Client: The target is a glucosaminidase domain-containing protein from Treponema sp.

Target sequence: MFDKGVCNESTLVAFFLQQNPTFPKQQITEIAKLYIKESNYEGINSDIAFAQMCLETGYLTFGNLVTPQMNNFCGLGAIDKDHPGESFESVQMGIRAHIQHLHAYSTPEDILIKNELIDNRYKWVKPRGKAQTIFELTKTWAMDSEYGNKIDRILNQMEFK

Starting nanobody, numbered sequentially like the target: QVQLVESGGGLVQPGGSLRLSCAASGSTSELKIMGWYRQAPGKQRELVAHIRDFGSTYYADSVKGRFTISRDNAKNTVYLQMNSLKPEDTAVYYCNEPKVEPTGGPSRERIIGSSWGQGTQVTVSS

Here is the predicted structure of the unmutated complex.
């Protein structure tokens, strides 16, 4: 999870639109820019973060507890209909929270985030740095036994074909 | 074990205001979510509002703009300010603290139990 992402903005946008062709191109372009910018600033692989967003939101179709208006791209705090999860004031802040949450899983406690803390669930990730690879997100981030494999398949589609 | 004690209920005229309090005691080190449910006669208990430890709030549509939930983490107390009260707000109001666990991390959680207060009656009538 520590290598720099290899996909530029246009590659991310083209991939995303193959998966969700009716989504507004201008909107996904801005999201892709933000994922690259926010990920690189915190030392997080932007390809991994973007792939994870695609998996967690069903390519921004959402369709369950978290709604698009919440700007919650990784399911933070979602429980049930009475507790749909965290909301963020903007798309950028939602992406920043996602990157910070991924930072908590992938980065040792002595490496600090650089931006102001937006992820309200950051302090509950223990121990920090427990997921050094995407496969270690399996049964740490999500109980789905195929979670890391699902991210890996998305990465392969994004990066190599 | 968390114990919850509500206070502040009463009789009020339509358009009036009330402030409910809920004090938590016992095992209070991980009060991640606190909130209010209500139950009117002959109806099922329904969510009113909840607040997370960092202050994120959620409201039922029926009370948005009229009710405000807040929390004092130092006192382990949650408050419900109820303004512009209507007769349909008449119910027993229950404080709630769900015990949550991550389903694989803090990005998703599930409720594994709840603490409930005994309830406080709110009656809105002229």
């Amino acid at each position: 999870m520590f290598d720099k992402g290899v996909c530029n903005e246009s590659t991310l946008v083209a991939f995303f639109l193959q998966q969700n062709p009716t989504f507004p191109k201008q909107q996904i372009t801005e999201i892709a820019k933000l994922y690259i910018k926010e990920s690189n600033y915190e030392g997080i692989n932007s390809d991994i973060a973007f792939a994870q967003m695609c998996l967690e939101t069903g390519y921004l179709t959402f369709g369950n507890l978290v709604t698009p208006q919440m700007n919650n791209f990784c399911g933070l705090g979602a429980i049930d209909k009475d507790h749909p999860g965290e909301s963020f004031e903007s798309v950028q802040m939602g992406i920043r929270a996602h990157i910070q949450h991924l930072h908590a899983y992938s980065t040792p406690e002595d490496i600090l985030i650089k931006n102001e803390l937006i992820d309200n669930r950051y302090k509950w990730v223990k121990p920090r740095g427990k997921a050094q690879t995407i496969f270690e997100l399996t049964k740490t981030w999500a109980m789905d036994s195929e979670y890391g494999n699902k991210i890996d398949r998305i990465l392969n589609q994004m990066e190599f074909k | 074990q968390v114990q919850l004690v509500e206070s502040g209920g009463g009789l009020v005229q339509p358009g009036g205001s009330l402030r409910l309090s809920c004090a938590a005691s016992g095992s209070t080190s991980e009060l991640k979510i606190m909130g209010w449910y209500r139950q009117a006669p002959g109806k099922q208990r329904e969510l009113v509002a909840h607040i997370r430890d960092f202050g994120s709030t959620y409201y039922a549509d029926s009370v948005k703009g009229r009710f405000t939930i807040s929390r004092d983490n130092a006192k382990n107390t949650v408050y419900l300010q109820m303004n512009s009260l209507k007769p349909e707000d008449t119910a027993v109001y229950y404080c709630n603290e769900p015990k949550v666990e991550p389903t694989g991390g803090p990005s998703r959680e599930r409720i594994i139990g709840s603490s409930w207060g005994q309830g406080t009656q709110v009656t809105v009538s002229s």

Every structure and binding effect discussed here is computed rather than measured.

The first variant is G104K/R108N/E109Y, in CDR3. Gly104 makes backbone hydrogen bonds with target Thr140 and Trp141, while Arg108 and Glu109 form salt bridges with target Glu56 and Arg121, respectively. How do you rate it?

Consultant: Harmful, the prediction says, so the start stays. Lys104 reaches target Lys139 and Met143, but those backbone bonds and both salt bridges disappear, probably outweighing the gain.

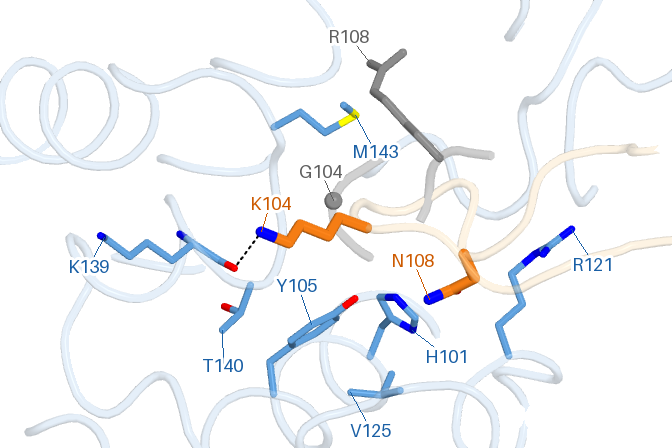
G104K and R108N near target Arg121, Lys139 and Met143, with old side chains gray, new ones orange and target residues blue. The close-ups each come from a single predicted structure, whose polar contacts are dashed; the text goes by what most predictions agree on, which may be fewer bonds.

Client: In F54G/E101D, Phe54 of CDR2 rests against target Asn120 and Lys123, while Glu101 has no lasting contact. True or false: the variant binds less well.

Consultant: False; it is predicted to bind better and becomes the best design so far. Gly54 only grazes target Asn120 and Asp101 stays unengaged, but binder Arg52, Asp53 and Val100 gain contacts with target Gly85, Trp124 and Ile79, respectively. Removing the ring may let CDR2 settle, though neither mutation is tested alone.

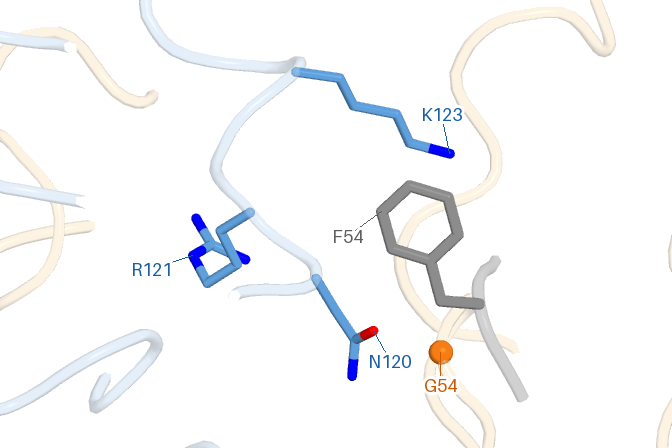
F54G beside target Asn120, Arg121 and Lys123.

Client: Does D53S/R108L attach better? Asp53 pairs with target Lys123 and hydrogen-bonds to Trp124; Arg108 now just brushes the target around Trp141.

Consultant: No, far less well in the prediction. No reliable binding arrangement emerges, so contacts cannot show which mutation is responsible.

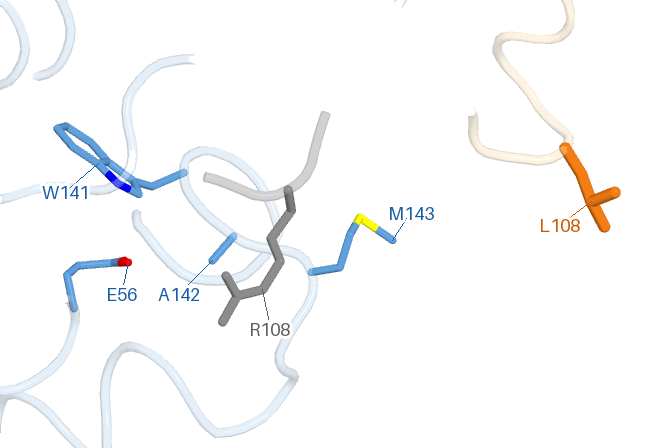
R108L overlaid on the earlier pose, near target Glu56, Trp141 and Met143.

Client: Rate R108K/R110T. Both arginines touch the target lightly, Arg110 at Ile79.

Consultant: Most likely harmful to predicted binding. Both replacements also skim target Ile79, and the contacts don't explain the decline.

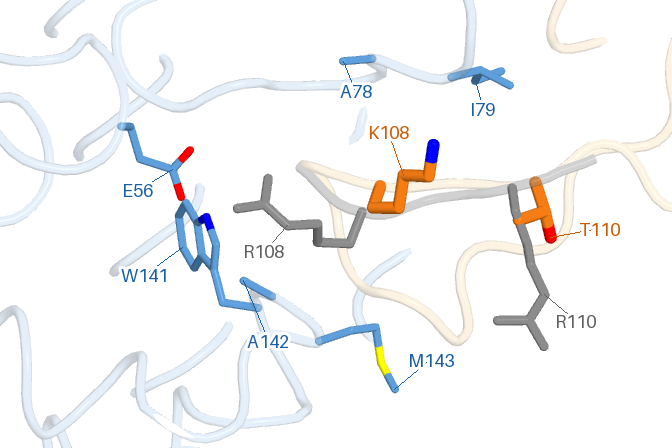
R108K/R110T near target Ala78, Ile79 and Trp141.

Client: G104D/R110A changes Gly104, which grazes target Thr140 through Met143, and Arg110 beside target Ile79. True or false: binding weakens.

Consultant: True, by a large predicted margin, with no dependable complex. CDR3 may need glycine's flexibility, though losing Arg110 could also matter.

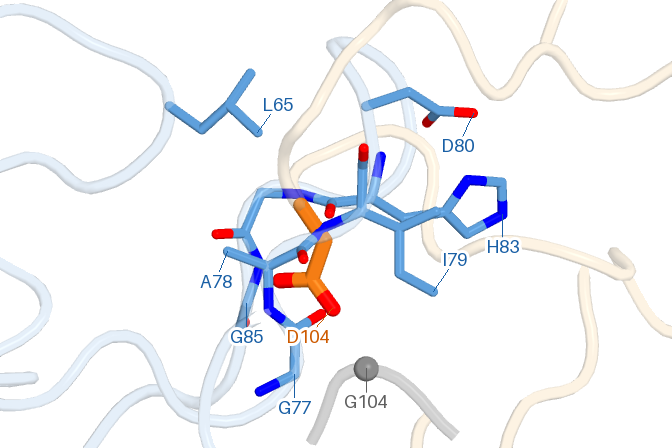
G104D overlaid on the earlier pose, with target Gly77, Ile79 and His83.

Client: Is attachment better after H50R/T103W? His50 hydrogen-bonds to the backbone of target Asp82 and leans on His83; Thr103 skims target Lys139 and Met143.

Consultant: No, it is expected to be much poorer, and the binder's placement is uncertain. Either larger side chain might crowd the interface.

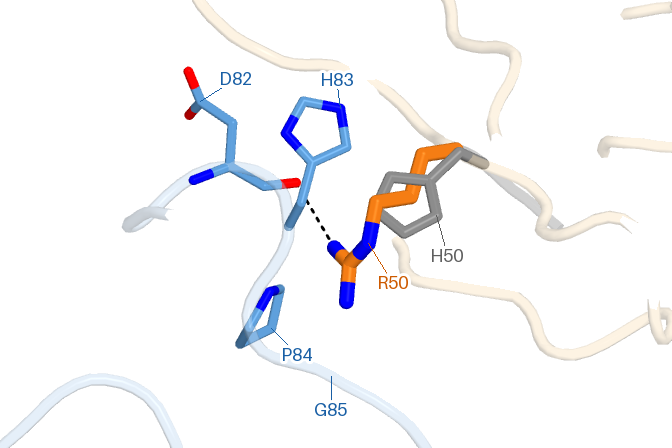
H50R beside target Asp82 and His83.

Client: How about E30Y/D53Q/E109H? Glu30 lies against target Trp124, while Asp53 and Glu109 pair with target Lys123 and Arg121.

Consultant: Very harmful, as modelled, leaving no trustworthy pose. Removing three acids together probably spoils the match to this positively charged stretch of the target.

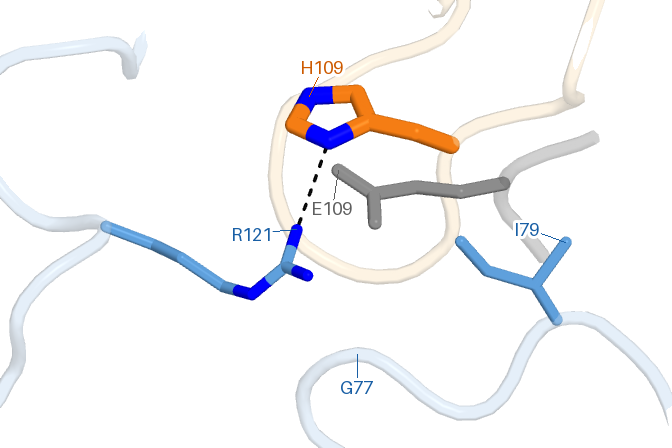
E109H near target Gly77, Ile79 and Arg121.

Client: Take R52Y/V100F/G105P. Arg52 bridges to target Glu86 and hydrogen-bonds to the backbone of Gly77. Val100 meets target Ile79, and Gly105 brushes target Trp141. True or false: binding suffers.

Consultant: True, predicted binding falls sharply, and no convincing complex forms. Tyrosine cannot replace arginine's charge, although added bulk or a stiffer CDR3 could contribute.

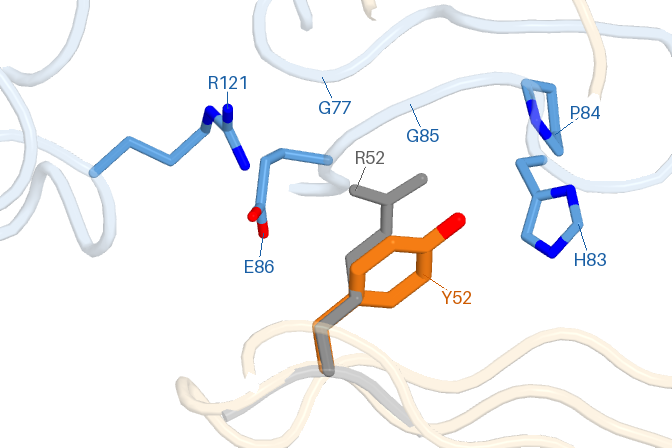
R52Y overlaid on the earlier pose, near target Gly77 and Glu86.

Client: Does R52N/S107L improve attachment? Arg52 holds target Glu86, while Ser107 hydrogen-bonds to target Glu56 and sits against Gly75.

Consultant: No, it is computed to attach far less well, with no settled placement. Losing the charge and making a polar position greasy are both plausible causes.

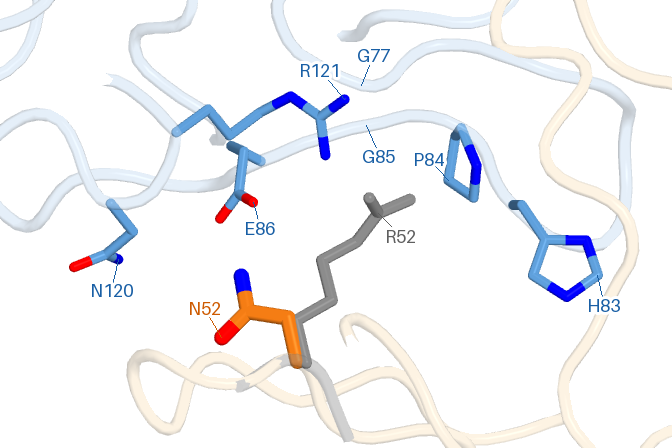
R52N overlaid on the earlier pose, near target Gly77, Gly85 and Glu86.

Client: Rate I33T/R52L. Ile33 in CDR1 rests on target His83, in the loop that Arg52 grips.

Consultant: Strongly harmful in the prediction, which finds no reliable pose. Leucine cannot make arginine's polar bonds and threonine offers less hydrophobic surface, so both may loosen that grip.

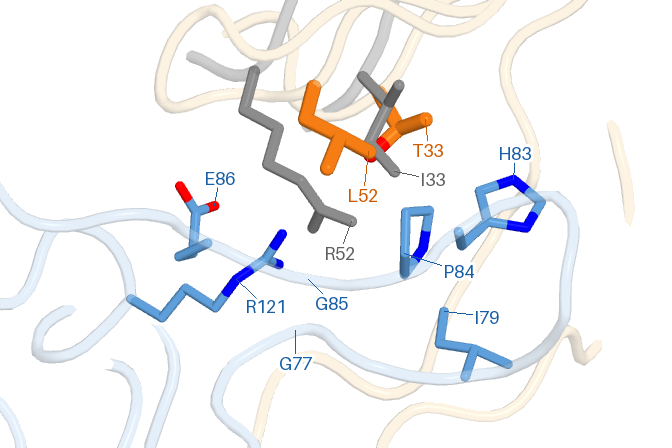
I33T/R52L near target His83 and Glu86.

Client: In Y58E/S107V, Tyr58 of CDR2 rests on target Pro84, and Ser107 hydrogen-bonds to target Glu56. True or false: it binds less well than the best design so far.

Consultant: True, it is predicted to bind far less well, with no dependable pose. Glutamate gives up the ring against proline and valine gives up a hydroxyl; either loss could be responsible.

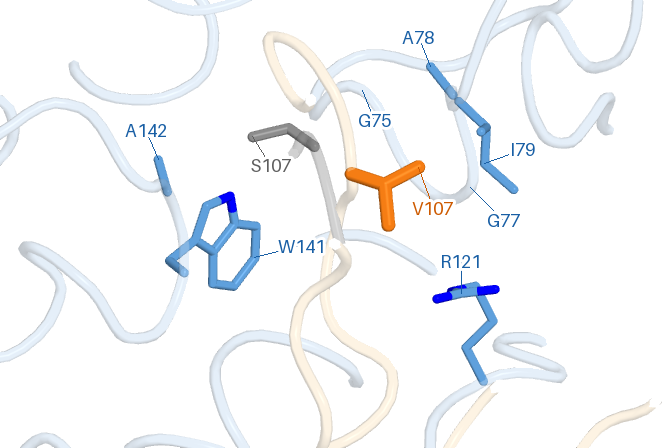
S107V near target Gly75, Trp141 and Ala142.

Client: Does R52Y/G54F/S56G attach better? Binder Arg52 and Ser56 both bond to target Glu86, and Gly54 grazes target Asn120.

Consultant: No, far less well as modelled. Phe54 lies against target Glu86 and Asn120, but Tyr52 makes only glancing contacts and Gly56 no steady ones. Packing apparently cannot replace the polar bonds to that acid.

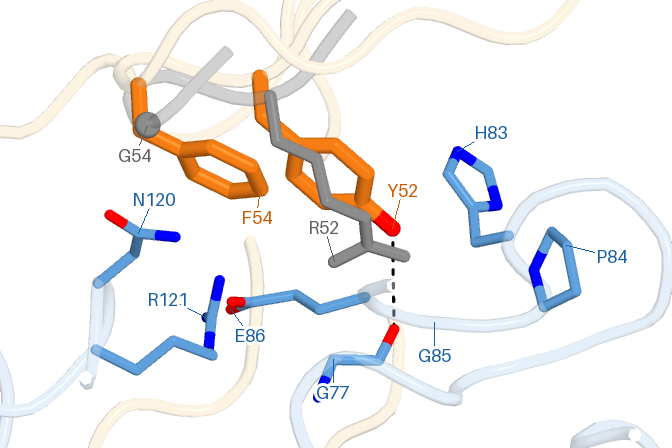
R52Y and G54F near target Glu86 and Asn120.

Client: How do you rate Y58R/P98R? Tyr58 covers target Pro84, and Pro98 skims target His83.

Consultant: Most likely harmful, by the prediction. Arg58 gains a salt bridge with target Asp82, but binder Tyr37 and Leu47 lose their hold on that residue, and Arg98 only brushes target His83. The new bridge seems to displace useful framework contacts.

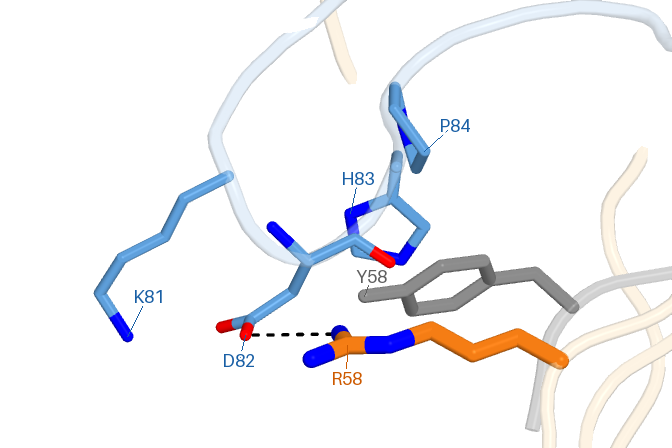
Y58R beside target Asp82 and Pro84.

Client: In S29D/I111G, Ser29 grazes target Trp124 and Ile111 presses against target Ile79. True or false: binding weakens.

Consultant: True, the expected loss is large, and the pose is uncertain. Glycine removes an isoleucine pairing, a plausible cause, though the added charge may also count.

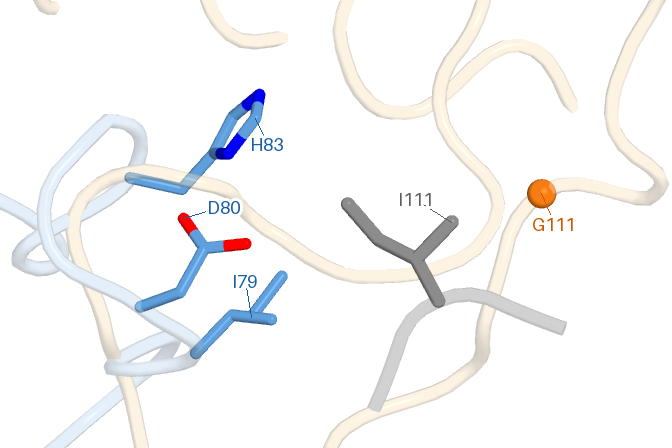
I111G overlaid on the earlier pose, near target Ile79 and His83.

Client: Does R52H/P98Q attach better? Arg52 bonds to target Gly77 and Glu86, and Pro98 lies lightly on target His83.

Consultant: No, it is modelled to attach less well. Gln98 gains a hydrogen bond to target His83, but His52 merely rests against target Glu86, and binder Asp53 loses its bonds. The new bond probably cannot repay those losses.

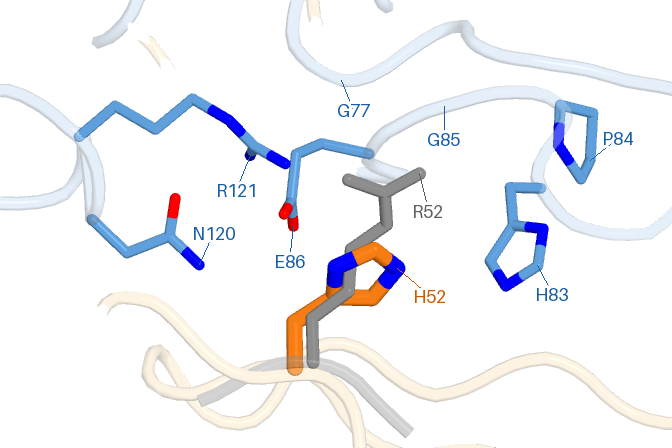
R52H near target Gly77 and Glu86.

Client: Rate H50F/Y58F/G104P. His50 bonds to the backbone of target Asp82, Tyr58 covers target Pro84, and Gly104 brushes target Trp141.

Consultant: Harmful, according to the prediction. Both phenylalanines touch target Pro84, but the hydrogen bond is gone. Pro104 reaches target His101, Tyr105, Trp124 and Val125 while binder Pro106 loses contacts, suggesting that CDR3 shifts at a cost.

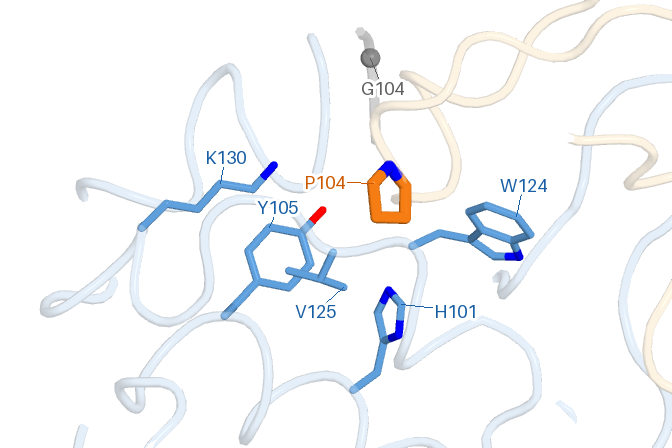
G104P, with the old binder overlaid on the new pose, near target His101, Tyr105 and Trp124.

Client: Consider K32N/P98V/S107D. Lys32 lies on target Trp124, near the similarly charged target Arg121. Pro98 skims target His83, and Ser107 bonds to target Glu56. True or false: it binds less well.

Consultant: False; predicted binding improves, making this the best design so far. Asp107 meets target Ala142 and hydrogen-bonds to the backbone of Met143. Asn32 has no lasting contact, and Val98 still only skims. Binder Glu30 takes over target Lys123 from Asp53. The new bond and reduced repulsion may both help.

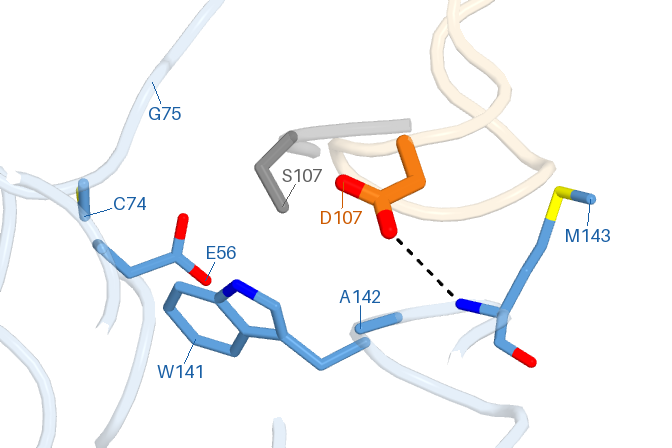
S107D near target Glu56, Ala142 and Met143.

Client: Is attachment better after D53S/R108Q? Asp53 now hydrogen-bonds to target Asn120 but sits near the target's acidic Glu86, and Arg108 rests on target Met143.

Consultant: Yes, it is predicted to attach better, and both mutations are kept. Ser53 grazes target Asn120, and Gln108 retains the methionine contact. Easing repulsion may help. D53S fares badly alongside R108L in the earlier design, so its effect may depend on its companion or on Asp53 having already lost its salt bridge.

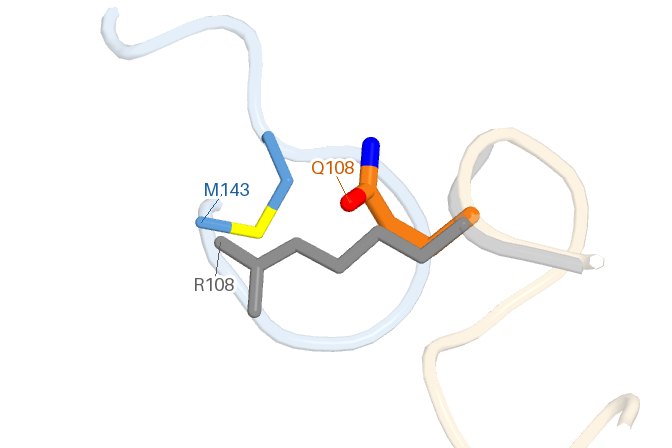
R108Q beside target Met143.

Client: Which design is best overall?

Consultant: The one carrying K32N/D53S/F54G/P98V/E101D/S107D/R108Q. Its modelled interface is confident, and it is predicted to bind far better than the start.

Final sequence: QVQLVESGGGLVQPGGSLRLSCAASGSTSELNIMGWYRQAPGKQRELVAHIRSGGSTYYADSVKGRFTISRDNAKNTVYLQMNSLKPEDTAVYYCNEVKVDPTGGPDQERIIGSSWGQGTQVTVSS

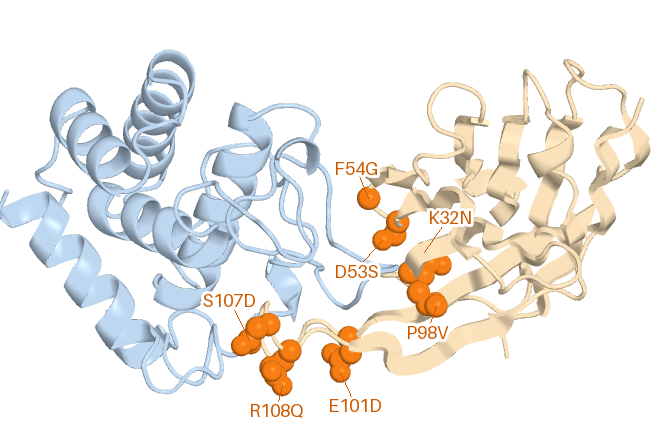
The final complex, with the target pale blue, the binder pale orange and side chains that differ from the start as orange spheres.

Client: What does this target want from a binder?

Consultant: The predictions favor a firm hold on the target loop from Gly77 to Ser87. Binder Arg52 and Ser56 supply polar bonds to target Glu86, and every variant replacing Arg52 fares worse. Binder Tyr37 and His50 hydrogen-bond to target Asp82, Tyr58 lays a ring on target Pro84, and hydrophobic Ile33, Val100 and Ile111 cover target Ile79 and His83.

They also favor acids at binder positions 30 and 109, facing target Lys123 and Arg121, and a small polar or acidic side chain at 107. They disfavor hydrophobic residues there, replacing Gly104, and possibly bulk at 54 or like charges opposite positions 32 and 53. Because the mutations always come in groups, each preference remains an inference.